# Designing a nanobody against a helix-turn-helix protein

The target is a helix-turn-helix domain-containing protein from Planctomycetota, or possibly one domain of it: MNAWKRWLMQNNADNKLLLNVREAAGLLGISRSFLYELTAKPDFPVPPIQIGAKIMFNKRKWLKWIEMDCPKTREKFEQLQKVGK

The starting binder is a nanobody (VHH): QVQLQESGGGLVQAGGSLRLSCAASGTTFNILRMGWYRQAPGKEREFVATIHRLGSTDYADSVKGRFTISRDNAKNTVYLQMNSLKPEDTAVYYCAVRLVFSSEFDYWGQGTQVTVSS

Backbone model:
Amino acid sequence: MNAWKRWLMQNNADNKLLLNVREAAGLLGISRSFLYELTAKPDFPVPPIQIGAKIMFNKRKWLKWIEMDCPKTREKFEQLQKVGK
Amino acid sequence: QVQLQESGGGLVQAGGSLRLSCAASGTTFNILRMGWYRQAPGKEREFVATIHRLGSTDYADSVKGRFTISRDNAKNTVYLQMNSLKPEDTAVYYCAVRLVFSSEFDYWGQGTQVTVSS
């Protein structure tokens, strides 16, 4: 697969817009194990995306969540986004 | 827990410059926000500047354009470049940090004195 087709697949399938567990945990400075515990909660603000046996996260939402000071619940995260900060 | 060490304070004449530094230690979590507050004698502690680990900054109106906050995430260190200092900037300057999973600014330094003479 040439580089142009790989780029298209990544961008069109949101591969460029997704974080794996290692990347998501690294942005917080936590272990992968702790990230799995954190994101298993039903009301975690950025729901994991299941891809086969692996989970991934929407990168834009993950960074926005961090930018908003990591609100603990989805309700609070949605509230903060509605008022713009 | 987290220890904060401010440095760089001192005596300076009006119009001068100082650079404050604050190093944080004792945590494995990323520090979400680092900031500076100040307290002049007889006044309440007031916000000066904050910087998010992702780079966004906020400043008190009284220091905008004169003060610049920056951080080094690898060193867990925050800096405050203070230019065009005025006598009303005289205060004890406190470093503060908020960890990723903390509710507020949880850790505070002991402060460093900045004195601006006219």
């Amino acid at each position: 697969m040439n580089a142009w087709k790989r780029w298209l697949m990544q961008n069109n399938a949101d591969n460029k817009l997704l974080l794996n567990v290692r990347e998501a945990a690294g942005l917080l400075g936590i272990s992968r194990s702790f990230l799995y515990e954190l994101t298993a909660k039903p009301d975690f603000p950025v729901p994991p995306i299941q891809i086969g046996a692996k989970i991934m996260f929407n990168k834009r939402k993950w960074l926005k969540w961090i930018e908003m000071d990591c609100p603990k619940t989805r309700e609070k995260f949605e509230q903060l986004q509605k008022v713009g900060k | 827990q987290v220890q904060l060490q401010e440095s760089g304070g001192g005596l300076v004449q009006a119009g001068g410059s100082l650079r404050l530094s604050c190093a944080a230690s004792g945590t494995t979590f990323n520090i979400l926000r680092m900031g500076w507050y100040r307290q002049a004698p007889g006044k309440e502690r007031e916000f000066v500047a904050t910087i998010h680990r992702l780079g966004s900054t906020d400043y008190a109106d009284s220091v905008k354009g004169r003060f610049t906050i920056s951080r080094d995430n690898a060193k867990n260190t925050v800096y405050l470049q203070m230019n065009s200092l005025k006598p009303e900037d005289t205060a004890v300057y406190y470093c503060a940090v908020r960890l990723v999973f903390s509710s507020e600014f949880d850790y505070w330094g002991q402060g460093t004195q900045v004195t601006v003479s006219s």

The site has a hydrophobic patch (target Leu28, Ile30, Phe34 and Leu38), met by the binder's CDR1 and CDR3 loops. CDR2 lies against target Ile66 and Glu67 on a helix, while CDR1 and CDR3 converge on the target's acidic loop residue Asp69.

All structures and outcomes here are model predictions, and none comes from an experiment. Numbering is sequential along each chain rather than by an antibody scheme. Each design is made from the baseline, the best design so far, and compared with it.

## Design 1

Binder Arg33, in CDR1, forms a salt bridge with target Asp69. What does Arg33→Glu do?

Result: It is predicted to destabilize the complex, so the baseline stays. No reliable binding arrangement emerges, probably because like charges now face each other.

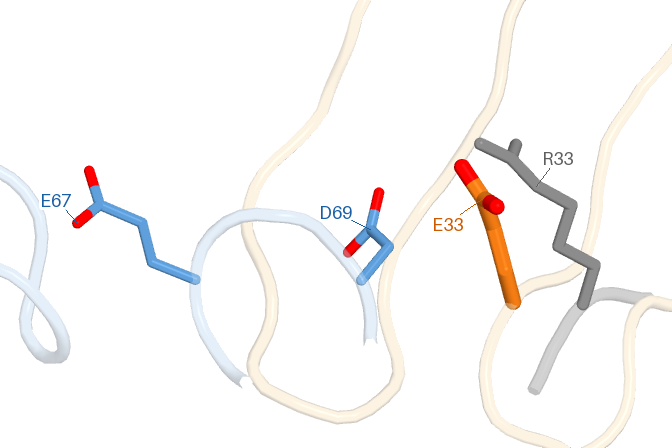
Arg33→Glu is shown with the old side chain in gray, the new one in orange, and target Glu67 and Asp69 in blue. In every panel, a dashed line is a polar contact in that particular model; a bond that most other predictions lack is treated as absent in the text.

## Design 2

Binder Leu32, also in CDR1, rests against target Asp69. How does Leu32→Val fare?

Result: The design underperforms in silico and is dropped. Its placement is uncertain, but valine, shorter and branched closer to the backbone, may fill leucine's space poorly.

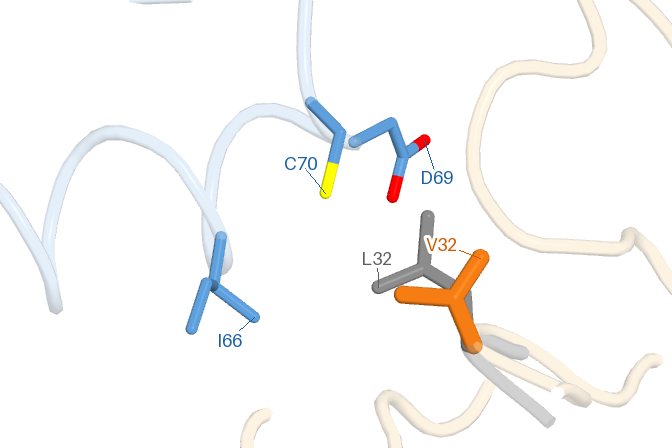
Leu32→Val is shown with target Ile66, Asp69 and Cys70.

## Design 3

In CDR2, His52 and Leu54 both touch target Ile66 and Glu67, and His52 hydrogen-bonds to the Ile66 backbone. What follows from His52→Met + Leu54→Tyr?

Result: The pair is predicted to diminish binding and is not kept. The binder cannot be placed with confidence. Methionine cannot replace histidine's hydrogen bond, and tyrosine may crowd the helix, but either mutation could be responsible.

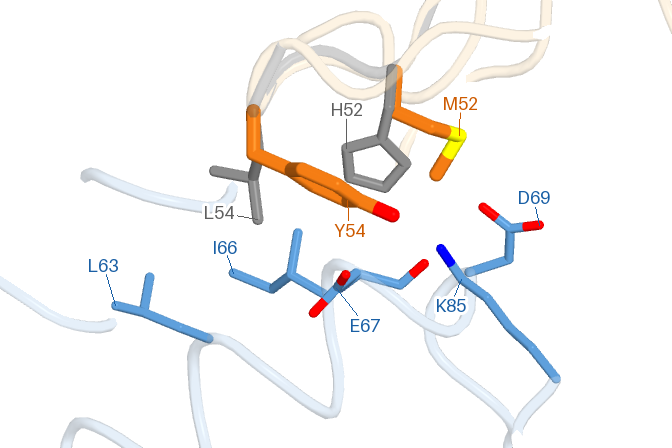
His52→Met + Leu54→Tyr is laid onto the baseline's pose, near target Leu63, Ile66 and Glu67.

## Design 4

Phe101, in CDR3, sits against target Ile30, Phe34 and Leu38. What happens with Phe101→Arg?

Result: This design is expected to be a weaker binder, so Phe101 stays. It has no dependable pose, plausibly because burying a charge among hydrophobic side chains is costly.

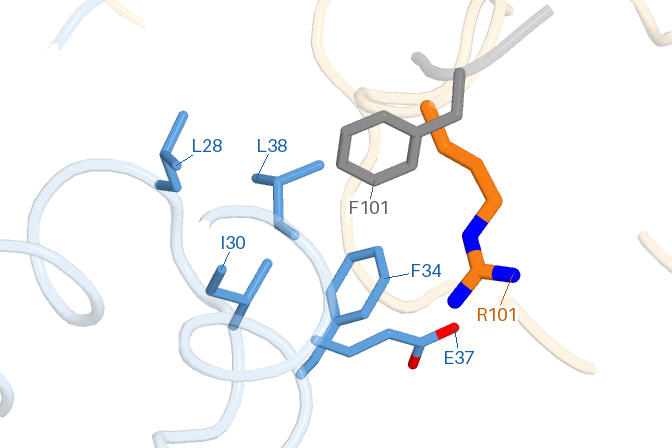
Phe101→Arg is shown with target Leu28, Ile30, Phe34 and Leu38.

## Design 5

Binder Leu32 and Arg98 (CDR3) both touch target Asp69, with Arg98 forming a salt bridge. How does Leu32→Ser + Arg98→Lys compare?

Result: It underperforms in silico and is set aside, with its contacts unresolved. Serine gives up nonpolar surface, while lysine keeps the charge but changes its geometry. Their effects cannot be separated.

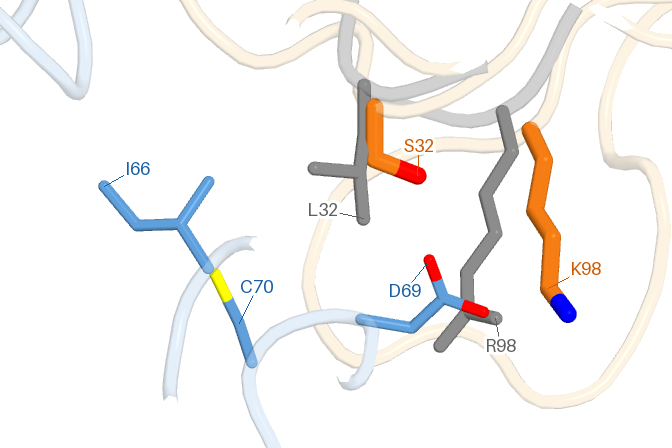
Leu32→Ser + Arg98→Lys is laid onto the baseline's pose, beside target Ile66, Asp69 and Cys70.

## Design 6

Ser56, in CDR2, has no consistent contact with the target. What does Ser56→Pro change?

Result: Predicted binding is about the same, and the baseline stays. The binder shifts, bringing Pro56 against target Ala3, Trp4 and Trp7. Binder His52 and Arg53 meet target Trp4 and Leu28, respectively, and the binder's Leu54 backbone hydrogen-bonds to target Trp7. However, binder Asn30 loses its hydrogen bonds to target Leu27 and Leu28, so gains and losses may cancel.

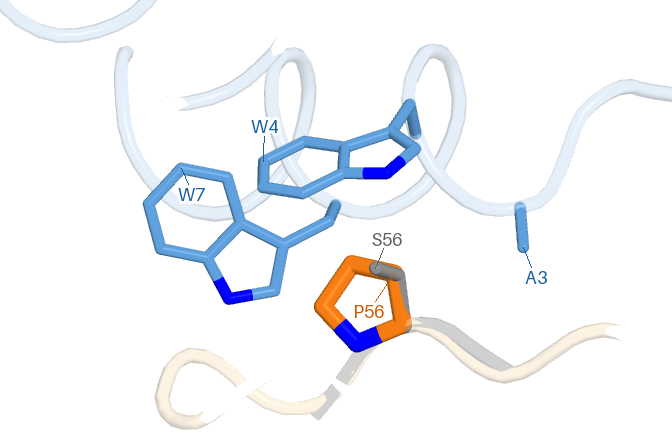
Ser56→Pro is shown with target Ala3, Trp4 and Trp7, the old binder laid onto the new pose.

## Design 7

Binder Leu32 contacts target Asp69. What is the effect of Leu32→Pro?

Result: Proline is predicted to destabilize the complex and is not adopted. No clear pose is found. The ring lacks leucine's reach and restricts the backbone, which may distort CDR1.

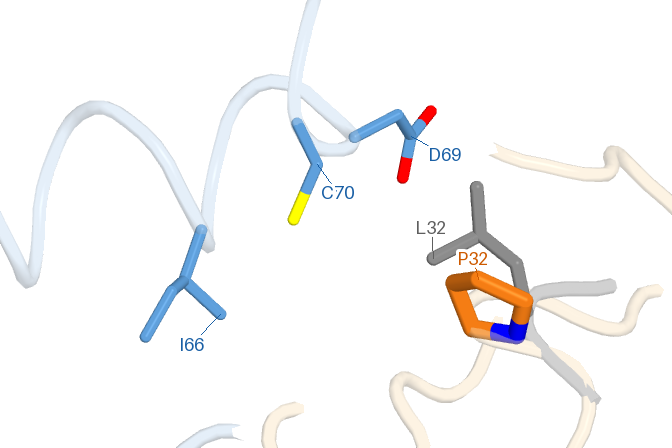
Leu32→Pro is shown with target Ile66, Asp69 and Cys70.

## Design 8

Binder Arg33 lies against target Asp69 and pairs with its charge. How does Arg33→Lys fare?

Result: It is predicted to boost binding greatly and becomes the baseline. Lys33 keeps the salt bridge without arginine's close packing. Binder Phe29 moves from target Ile30 to Gly29, Arg53 gains target Leu28, and Phe101 gains target Cys70, while binder Asn30 loses its hydrogen bonds to the target backbone. A slimmer cation may let the surrounding loops settle more favorably.

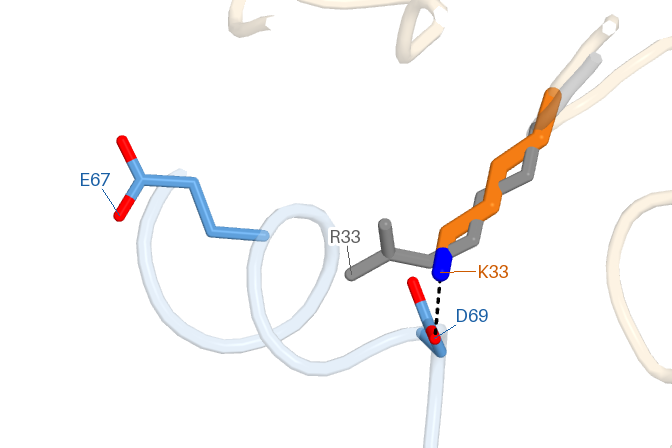
Arg33→Lys is shown with target Glu67 and Asp69.

## Design 9

In CDR1, Phe29 touches target Gly29, and Leu32 touches target Asp69. What comes of Phe29→Asp + Leu32→Phe?

Result: The design is expected to be a much weaker binder and is discarded. Its position on the target is unresolved. Aspartate may suit the nearby hydrophobic patch poorly, or phenylalanine may be too bulky at position 32.

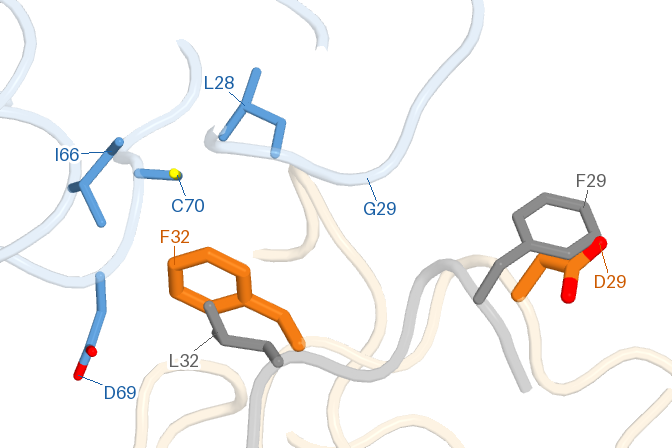
Phe29→Asp + Leu32→Phe is shown with target Leu28, Gly29, Ile66 and Asp69.

## Design 10

Binder Phe29 contacts target Gly29, while Ser103 in CDR3 has no regular partner. What does Phe29→Arg + Ser103→Asp do?

Result: The pair outperforms the baseline in silico, and both mutations are carried forward. Arg29 still touches target Gly29, Asp103 forms a salt bridge with target Lys72, and binder Arg53 reaches target Ile66. The new charge pair is a plausible contributor, though this design does not isolate it.

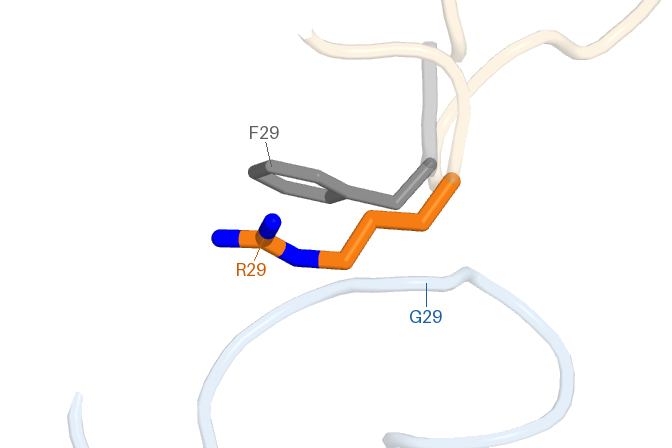
Phe29→Arg is shown with target Gly29.

## Design 11

Asp58, in CDR2, makes no lasting contact with the target. What happens with Asp58→Lys?

Result: The charge reversal is predicted to stabilize the complex and joins the baseline. Lys58 has no steady partner either, so contacts do not explain the gain. Longer-range attraction to target Glu67 and Asp69 is one possibility.

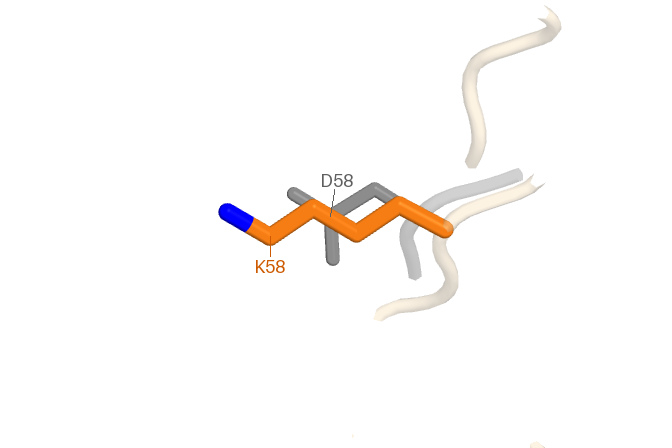
Asp58→Lys is shown with no target residue close enough to draw.

## Design 12

Arg53, in CDR2, hydrogen-bonds to the backbone of target Leu27 and touches target Leu28 and Ile66. How does Arg53→Met compare?

Result: It is predicted to diminish binding, so Arg53 stays. Methionine retains only the Ile66 contact. Binder Arg29 gains target Ile30, and Asn30 regains its hydrogen bonds to target Leu27 and Leu28, but these apparently do not make up for arginine's reach, charge and hydrogen bond.

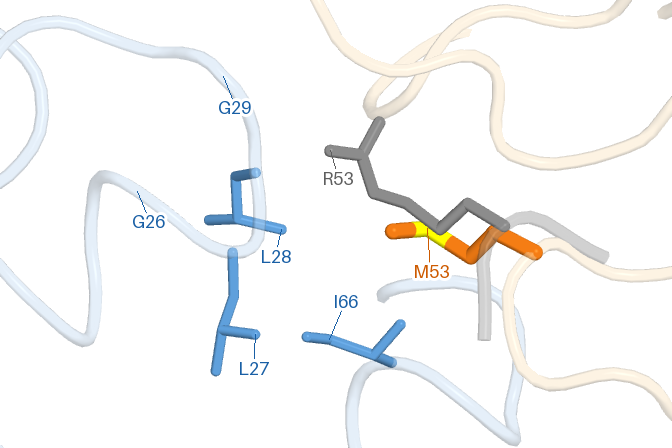
Arg53→Met is shown with target Leu27, Leu28 and Ile66.

## Design 13

Binder Phe101 now nestles among target Leu28, Ile30, Phe34, Leu38, Trp65 and Cys70. What does Phe101→Tyr do?

Result: A weaker binder is expected, and the baseline holds. Tyrosine keeps target Leu38 and Trp65 and reaches Lys72, but loses the rest of the pocket. Its polar hydroxyl probably keeps the ring from sitting as phenylalanine does.

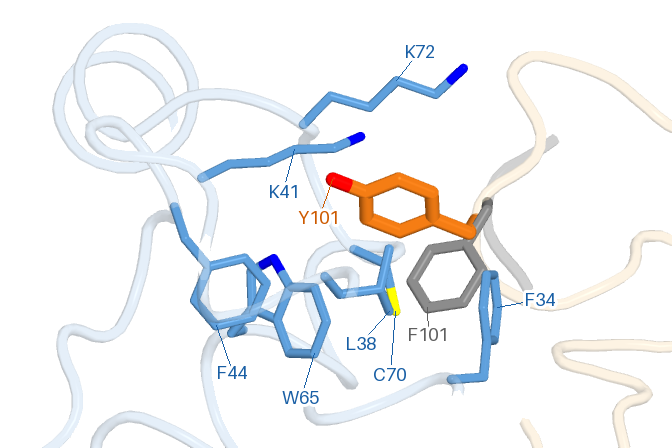
Phe101→Tyr is shown with target Phe34, Leu38, Trp65, Cys70 and Lys72.

## Design 14

Val100, in CDR3, only grazes target Leu28 and Ile30. What follows from Val100→Arg?

Result: The design underperforms by a wide margin in silico and is dropped. No trustworthy pose emerges. Even a lightly engaged position may be unable to hold a long, charged side chain beside a hydrophobic patch.

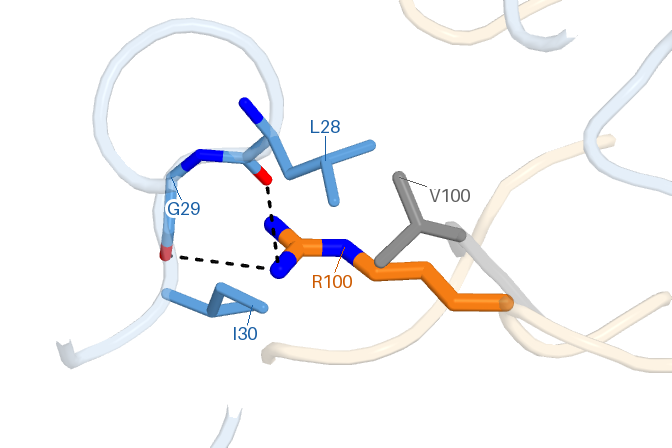
Val100→Arg is shown with target Leu28, Gly29 and Ile30.

## Design 15

Binder Asp103 forms a salt bridge with target Lys72. How does Asp103→Tyr fare?

Result: It is predicted to destabilize the complex, so Asp103 remains. Tyrosine lies against Lys72 but cannot pair with its charge, suggesting that the acid matters more than contact alone.

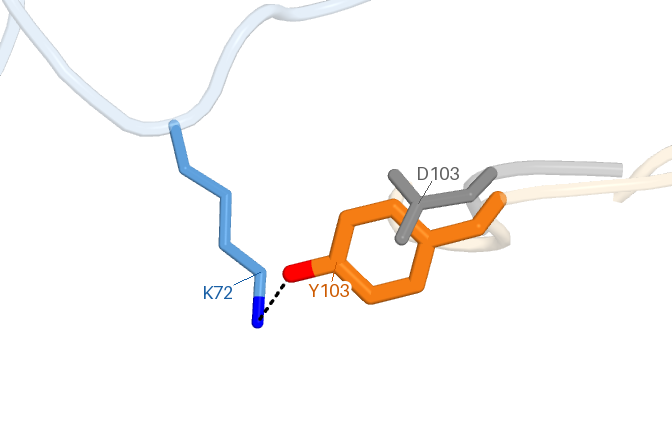
Asp103→Tyr is shown with target Lys72.

## Design 16

Leu54, in CDR2, leans on target Leu63, Ile66 and Glu67. What is the effect of Leu54→Val?

Result: Valine is predicted to diminish binding sharply and is not kept. It touches Ile66 and Glu67 but misses Leu63, and binder Phe101 loses target Leu28. Leucine's extra length probably helps seat the binder on the helix.

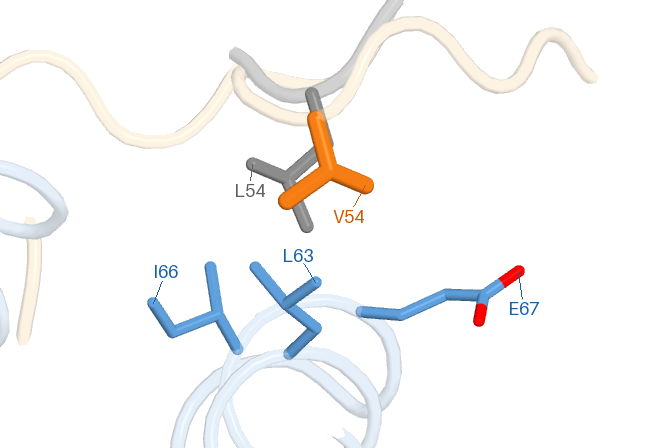
Leu54→Val is shown with target Leu63, Ile66 and Glu67.

## Design 17

Binder Lys33 forms a salt bridge with target Asp69. What happens with Lys33→Ile?

Result: This design is expected to be a far weaker binder, and Lys33 stays. The binder cannot be reliably positioned, probably because isoleucine offers Asp69 no opposite charge.

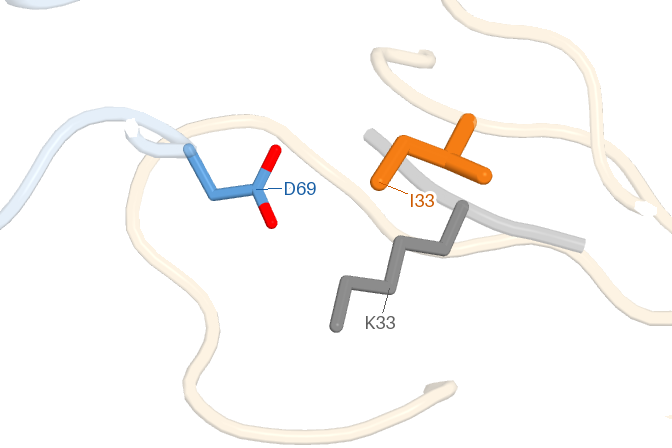
Lys33→Ile is shown with target Asp69.

## The final design and its site

The best design carries Phe29→Arg + Lys33 in place of Arg33, together with Asp58→Lys + Ser103→Asp. This is Design 11, which far outperforms the start in silico and has a moderately confident predicted interface.

Final sequence: QVQLQESGGGLVQAGGSLRLSCAASGTTRNILKMGWYRQAPGKEREFVATIHRLGSTKYADSVKGRFTISRDNAKNTVYLQMNSLKPEDTAVYYCAVRLVFSDEFDYWGQGTQVTVSS

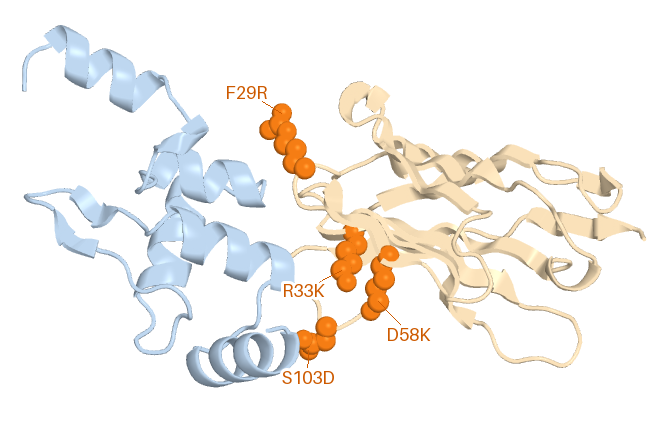
The final complex is shown with the target in pale blue, the binder in pale orange, and side chains that differ from the start as orange spheres.

The predictions favor matched charges on the binder: Lys33 and Arg98 against target Asp69, and Asp103 against target Lys72. At position 33, lysine is much preferred to arginine. Position 58 favors lysine over aspartate despite having no steady contact.

They also favor closely fitted nonpolar side chains, with Phe101 in the hydrophobic pocket, Leu54 reaching target Leu63, and Leu32 beside target Asp69. Binder His52 and Arg53 add hydrogen bonds to the target backbone, and in the final model His52 and Ser56 also hydrogen-bond to target Asp69 and Glu67, respectively. Binder positions 29, 52 and 98 change only in paired mutations, so their preferences are less certain.

The predictions argue against an acidic or nonpolar residue at binder position 33, shorter side chains at 32 or 54, methionine at 53, arginine at 100 or 101, a ring hydroxyl at 101, and loss of the acid at 103.